# Side-chain replacements in a minibinder for a DUF423 protein

The target is a DUF423-domain-containing protein from leotiomyceta.

Target sequence: MAPPFWTIGCIYGASSVMLGAFGAHGLKKHIADPQRIANWGTAAQYQLIHSAVLTLASVAAPQNTLAMGLLTAGMTMFSGSLYLLTLDPQRWKWMGPVTPIGGLCLIAGWGVLAWRGKLVVPRAH

Starting binder: NEQLQIVQAFQQILQIIAQKVQQRLDEKEAEGDEDDEEEIARLKQILTAIKIEQFLLQIFEKFLQQ

Predicted structure:
């Protein structure tokens, strides 16, 4: 069974490289606040790291769909909210609480990966 | 300018991937095979993730053009 997480991990990984390594240079022309630029960098870094973990988990623990779902949702919420808040804080200010919730989802995802033998479907054969 | 071109190229790649995923999804739904239900769900989840990325990139592209 090849759940969607390999493909999702690859797509999120590629976009994080584009957003962080290449796209961030465009921010400096429009954003003076170094904290907003730093938040963008954090968003790209966390997305890249956790997309790699997601891709690895899709092969190493393919039955652990809870962990992979938490990692996917956590990346979307954590990094996605930081990107939007960086680009237009006034429009997206309501996403402020989404960032820590996404972070908790990522933490839970790591926890579920650690406990896979007790809390999740057995490893792939 | 270079950043805008990179974003636009990535948007084109995502659009191609989305079109192929949608095409595969349409084929599987037309077949109606019970064994295809898992693949249909898989393709829908992939397409959702692509659409989320496309939404973010549209906002980022407009930001870079201002």
């Amino acid at each position: 069974m090849a759940p969607p997480f390999w493909t999702i991990g690859c797509i999120y990984g590629a976009s994080s490289v584009m957003l962080g390594a290449f796209g961030a240079h465009g921010l400096k022309k429009h954003i003076a606040d170094p904290q907003r630029i730093a938040n963008w960098g954090t968003a790209a870094q966390y997305q890249l790291i956790h997309s790699a973990v997601l891709t690895l988990a899709s092969v190493a623990a393919p039955q652990n769909t809870l962990a992979m779902g938490l990692l996917t949702a956590g990346m979307t919420m954590f990094s996605g909210s930081l990107y939007l808040l960086t680009l237009d804080p006034q429009r997206w200010k309501w996403m402020g609480p989404v960032t820590p919730i996404g972070g908790l989802c990522l933490i839970a995802g790591w926890g579920v990966l650690a406990w896979r033998g007790k809390l999740v479907v057995p490893r792939a054969h | 300018n270079e950043q805008l071109q990179i974003v636009q190229a990535f948007q084109q790649i995502l659009q191609i991937i989305a079109q192929k995923v949608q095409q595969r999804l349409d084929e599987k739904e037309a077949e109606g095979d019970e064994d295809d239900e898992e693949e249909i769900a898989r393709l829908k989840q992939i397409l959702t993730a692509i659409k989320i990325e496309q939404f973010l990139l549209q906002i980022f592209e407009k930001f870079l053009q201002q």

All structures and outcomes here are computed predictions, not experimental measurements.

## Trial 1: I59V+F63I

I59V+F63I is expected to reduce affinity sharply relative to the starting binder, which remains the baseline. Binder Ile59 originally lies against target Leu84 and Trp92, and binder Phe63 against target Leu27, His30, Ile31 and Leu87. Smaller side chains may underfill this mostly nonpolar surface, but the variant has no reliable placement to inspect.

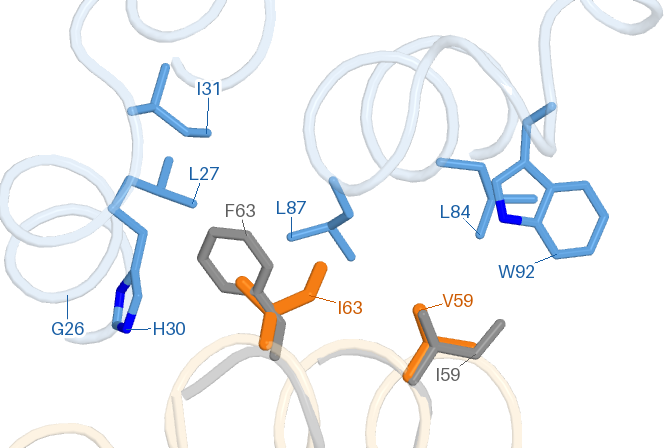
I59V+F63I overlaid on the earlier pose, with old side chains gray, new ones orange, and target residues including Leu27, His30 and Leu84 blue. Each close-up shows one of several predicted models, with close polar atoms joined by dashes; some don't hold up in repeat predictions, and the text doesn't count them.

## Trial 2: Q3D+I6F

With Q3D+I6F, the modelled interaction gets stronger, and both replacements enter the baseline. Binder Asp3 keeps the contact with target His25 and adds a hydrogen bond to the target's Gly26 backbone. Binder Phe6, like isoleucine, meets target Phe22, now ring against ring. Either change could be responsible.

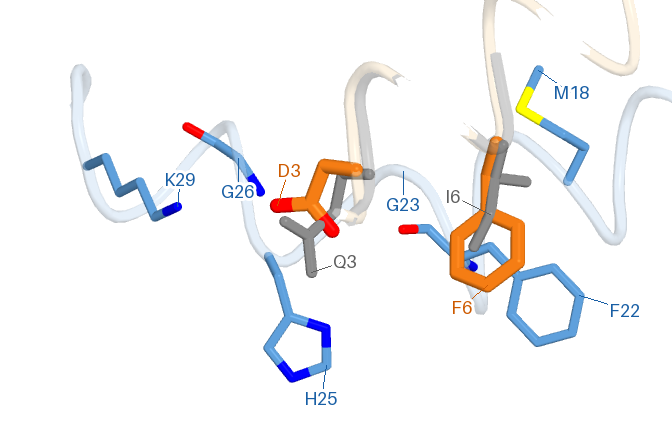
Q3D+I6F near target Phe22, His25 and Gly26.

## Trial 3: E53I

E53I is expected to reduce affinity and is dropped. Binder Glu53 touches target Tyr12 and hydrogen-bonds to target Ser15. Isoleucine reaches both but cannot form that bond, suggesting that the serine hydroxyl needs a polar partner.

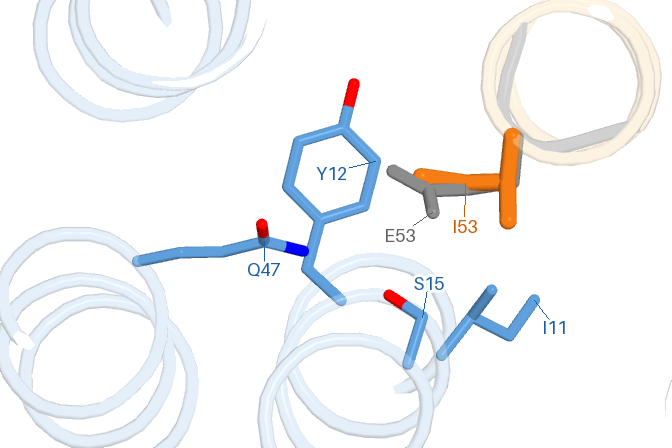
E53I beside target Tyr12 and Ser15.

## Trial 4: L56K+L64A

The modelled interaction becomes much weaker with L56K+L64A, so the baseline stands. Binder Leu56 rests on target Tyr83, and binder Leu64 on target Gly26. No dependable pose emerges for the variant. Burying a lysine charge or losing leucine's cover over the glycine could each be costly.

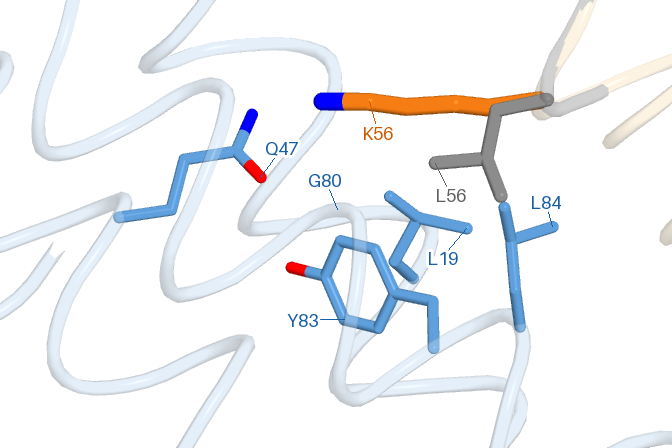
L56K with target Leu19, Tyr83 and Leu84.

## Trial 5: E53N

E53N is expected to enhance affinity and joins the baseline. Binder Asn53 retains the hydrogen bond to target Ser15 while shifting from target Tyr12 to Ile11. Elsewhere, binder Phe6 gains target Met18, and binder Leu57 moves from target Met18 to Leu19. A short, neutral amide plausibly satisfies the serine without placing a charge among nonpolar neighbours.

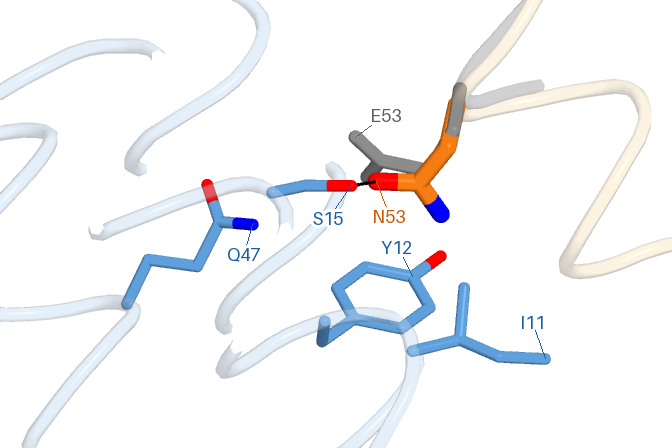
E53N among target Ile11, Tyr12 and Ser15.

## Trial 6: R42D+L56I

R42D+L56I strengthens the modelled interaction, and both replacements are carried forward. Binder Asp42 touches target Pro4, whereas arginine also reaches Pro3. Binder Ile56 meets the same target residues as leucine: Leu19, Tyr83 and Leu84. Neighbouring binder Phe55 gains target Leu84, but the contacts neither clearly explain the improvement nor assign it to one replacement.

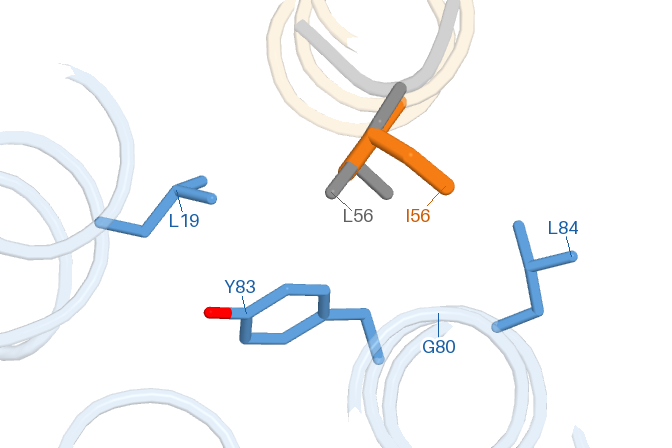
L56I facing target Leu19, Tyr83 and Leu84.

## Trial 7: F60I

Predicted affinity is about the same with F60I, and the baseline keeps phenylalanine. Binder Phe60 spans target Leu19, Gly23, Trp40 and Leu87. Isoleucine retains only Trp40 but picks up target Phe22, so a different hydrophobic arrangement apparently serves here.

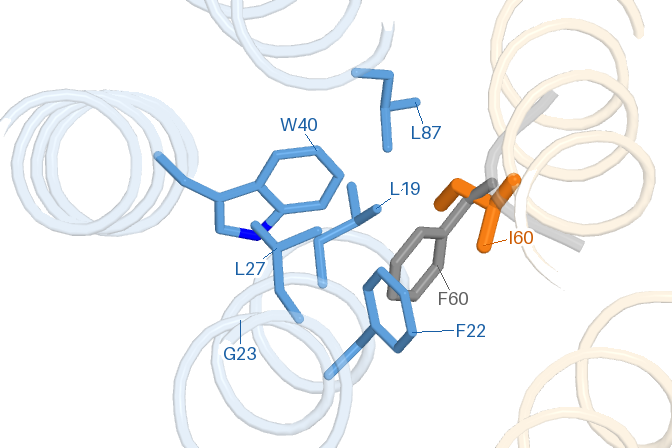
F60I near target Leu19, Phe22 and Trp40.

## Trial 8: F10M+N53E

F10M+N53E is expected to reduce affinity greatly and is discarded. Binder Phe10 covers target Ala14, Ser15 and Met18, while methionine holds only Met18. Binder Glu53 hydrogen-bonds to target Ser15 and Gln47 but loses target Ile11. The pair undoes the favorable replacement of trial 5, so the lost ring need not explain the whole decline.

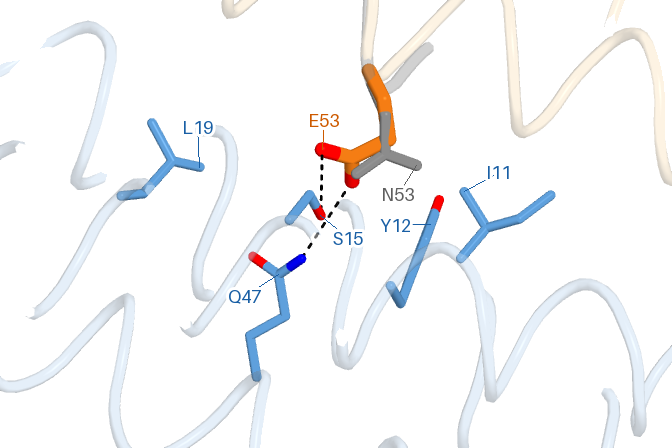
N53E with target Ile11, Ser15 and Gln47.

## Trial 9: K44R+Q45M

K44R+Q45M leaves the modelled interaction essentially unchanged and is not kept. Neither lysine nor arginine at binder position 44 engages the target consistently. Binder Met45 settles against target Pro4, which glutamine only grazes, without evident benefit.

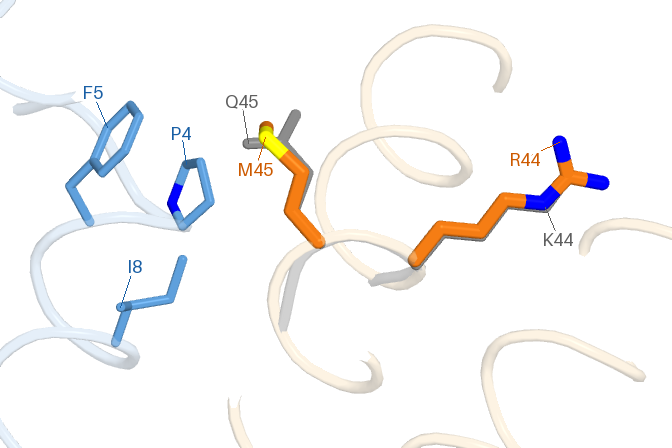
K44R+Q45M near target Pro4, Phe5 and Ile8.

## Trial 10: F6V+L57I

Little change in affinity is expected from F6V+L57I, and the baseline holds. Binder Val6 keeps target Phe22 but loses Met18, while binder Ile57 adds target Met18 to the existing Leu19 contact. One hydrophobic side chain may be compensating for the other.

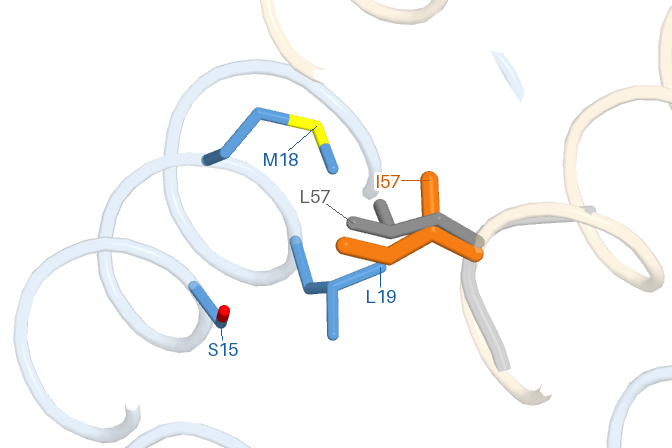
L57I beside target Met18 and Leu19.

## Trial 11: F63H

F63H makes the modelled interaction far weaker and is set aside. Binder His63 hydrogen-bonds through its backbone to target His30, and also bonds to the target's Leu87 backbone. However, it loses phenylalanine's packing against target Leu27, His30 and Ile31. This single replacement suggests that polar bonds cannot substitute for nonpolar coverage here.

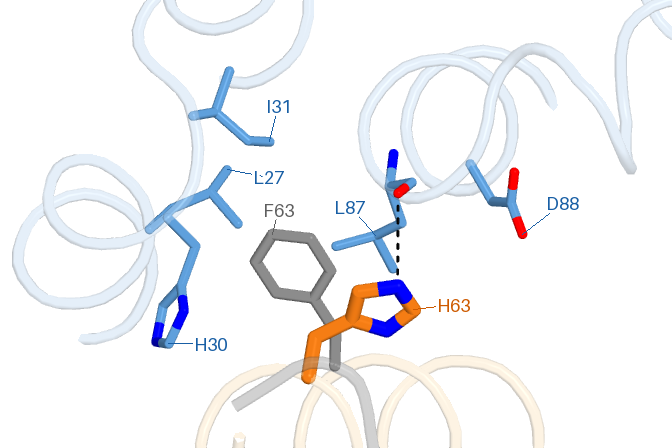
F63H among target Leu27, His30, Ile31 and Leu87.

## Trial 12: Q45M+K62E

With Q45M+K62E, predicted affinity stays roughly level, and neither replacement is adopted. Binder Met45 again meets target Pro4. Binder position 62 has no persistent target contact with either charge, which probably explains why the reversal is tolerated.

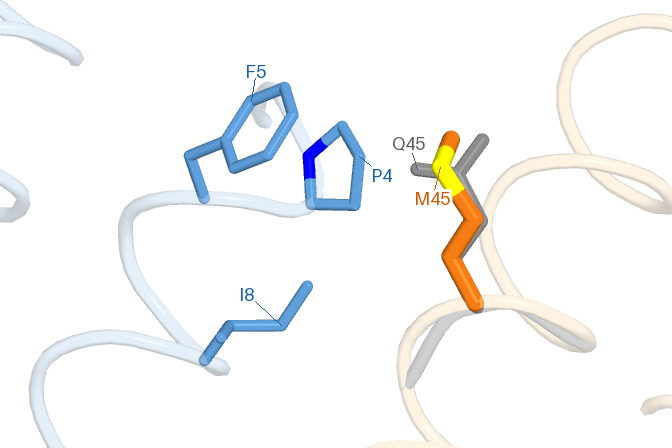
Q45M by target Pro4, Phe5 and Ile8.

## Trial 13: I59P+F63W

A large reduction in affinity is expected for I59P+F63W, so the baseline is retained. Binder Pro59 still touches target Leu84, and binder Trp63 keeps phenylalanine's partners, so local contacts do not explain the loss. Proline may strain the helix, or tryptophan may be too bulky. Farther away, binder Asp3 loses its hydrogen bond to target Gly26.

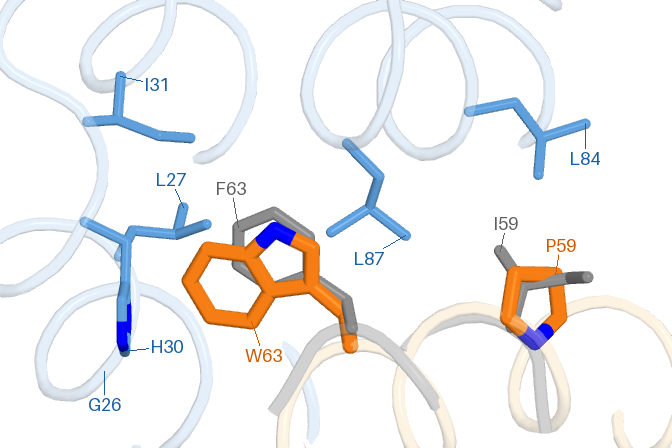
I59P+F63W with target Leu27, His30, Leu84 and Leu87.

## Trial 14: K51G+I59A

The modelled interaction holds about steady with K51G+I59A, which is not carried forward. Binder position 51 has no stable target contact before or after. Binder Ala59 only brushes target Leu84 and Leu87, suggesting that isoleucine's fuller contact with Leu84 is dispensable.

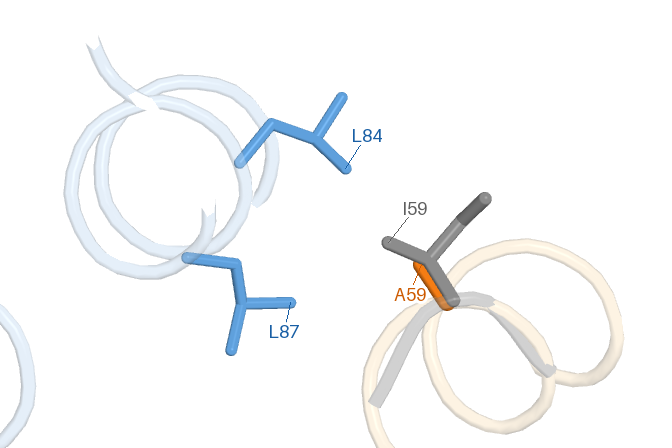
I59A opposite target Leu84 and Leu87.

## Trial 15: D3E+A49K

D3E+A49K is expected to leave affinity much as it is, and the baseline stays. Binder Glu3 preserves aspartate's salt bridge with target Lys29 but loses the hydrogen bond to target Gly26. Binder Lys49 extends alanine's contact with target Ile8 to Tyr12 and Thr72. The changes may offset each other, or both may matter little.

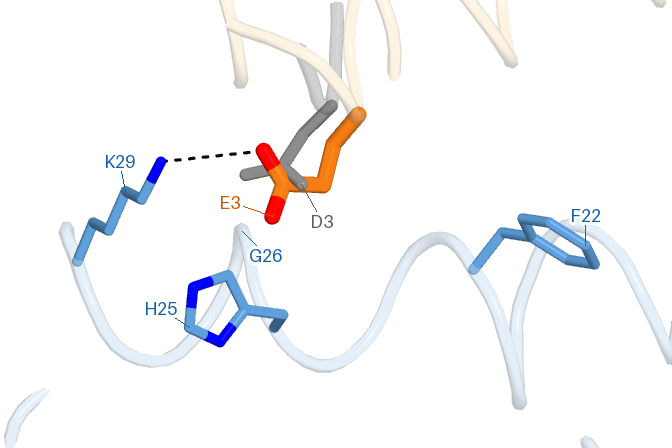
D3E near target His25, Gly26 and Lys29.

## Trial 16: A49W+F63H

A49W+F63H severely weakens the modelled interaction and is dropped. The variant cannot be placed with confidence. Tryptophan might crowd target Ile8, where binder Ala49 sits, but F63H alone already causes a large decline, so the effect of A49W is unknown.

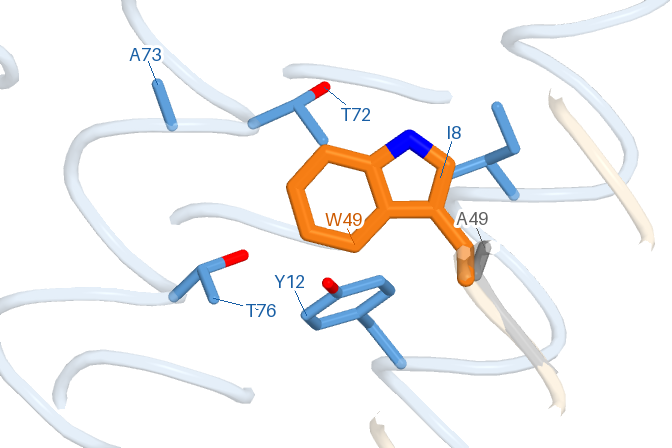
A49W overlaid on the earlier pose, near target Ile8, Tyr12 and Thr76.

## Trial 17: F60Q+Q66H

F60Q+Q66H is expected to reduce affinity substantially, leaving the baseline in place. Binder Gln60 hydrogen-bonds to the target's Gly23 backbone but loses target Leu87. Binder His66 gives up the backbone hydrogen bond to target His30, and binder Asn53 loses its bond to target Ser15. Since isoleucine is tolerated at position 60, polarity there is a plausible cause, though Q66H may contribute.

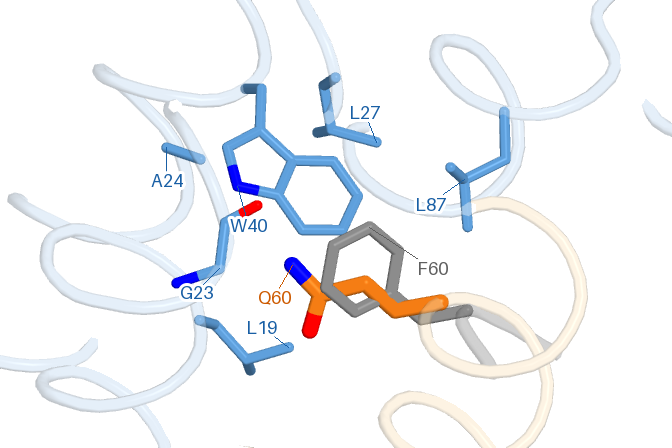
F60Q among target Leu19, Gly23, Trp40 and Leu87.

## Trial 18: I59A

I59A alone makes no appreciable difference to predicted affinity and is not adopted. Binder Ala59 again skims target Leu84 and Leu87, while binder Phe60 gains target Leu27. This tolerance points toward F63I as the likelier problem in trial 1, although the baseline differs there.

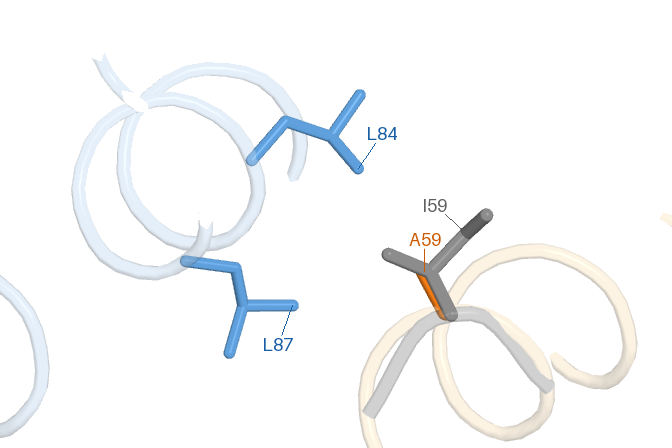
I59A next to target Leu84 and Leu87.

## Trial 19: I50Y+F63H

The modelled interaction gets much weaker with I50Y+F63H, and the pair is discarded. Binder Tyr50 loosens isoleucine's contact with target Ile11. Binder His63 again trades packing on target Leu27, His30 and Ile31 for hydrogen bonds. F63H could account for the decline by itself, leaving tyrosine's effect unresolved.

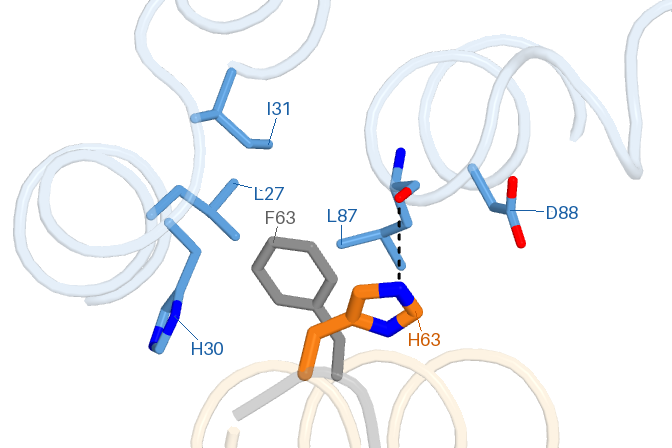
F63H facing target Leu27, Ile31 and Leu87.

## The resulting design

The best design is the baseline from trial 6, carrying Q3D+I6F+R42D+E53N+L56I. Its interface is modelled with confidence, and its predicted affinity is far higher than the starting binder's.

Final binder: NEDLQFVQAFQQILQIIAQKVQQRLDEKEAEGDEDDEEEIADLKQILTAIKINQFILQIFEKFLQQ

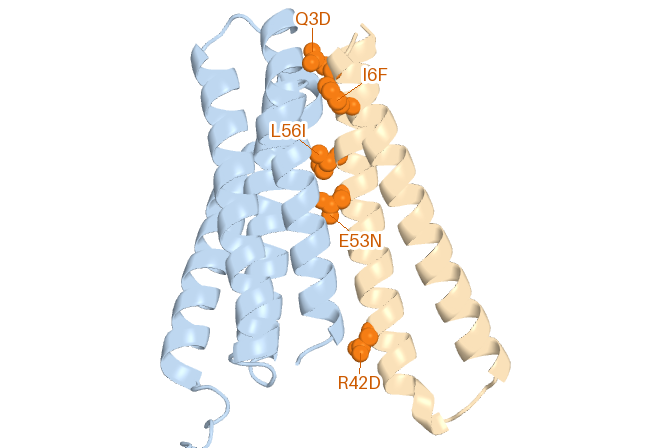
The final complex, with the target pale blue, the binder pale orange and side chains that differ from the start as orange spheres.

## What the target wants from a binder

The predictions favor a broad hydrophobic face with a few well-placed polar groups. Two binder positions have the clearest support from single replacements. Position 63 favors phenylalanine against target Leu27, His30, Ile31 and Leu87. Position 53 favors asparagine, whose neutral amide bonds to target Ser15, over glutamate or isoleucine.

Binder position 60 accepts phenylalanine or isoleucine near target Trp40. Paired replacements give less certain support for an aliphatic residue at binder position 56, phenylalanine at 10, leucine at 64, a hydrophobic residue at 6, and an acid at 3 near target Lys29. Binder Ile46, Ile52 and Phe55 also line the interface but are untested. Binder position 59 tolerates alanine, and the replacements tried at 44, 45, 51 and 62 make little difference.

The predictions argue most firmly against histidine at binder position 63 and against isoleucine in place of a polar residue at 53. Lysine at 56, glutamine at 60 and proline at 59 also warrant caution, though each appears only in a pair. On this surface, the models give no reason to sacrifice hydrophobic packing for extra hydrogen bonds.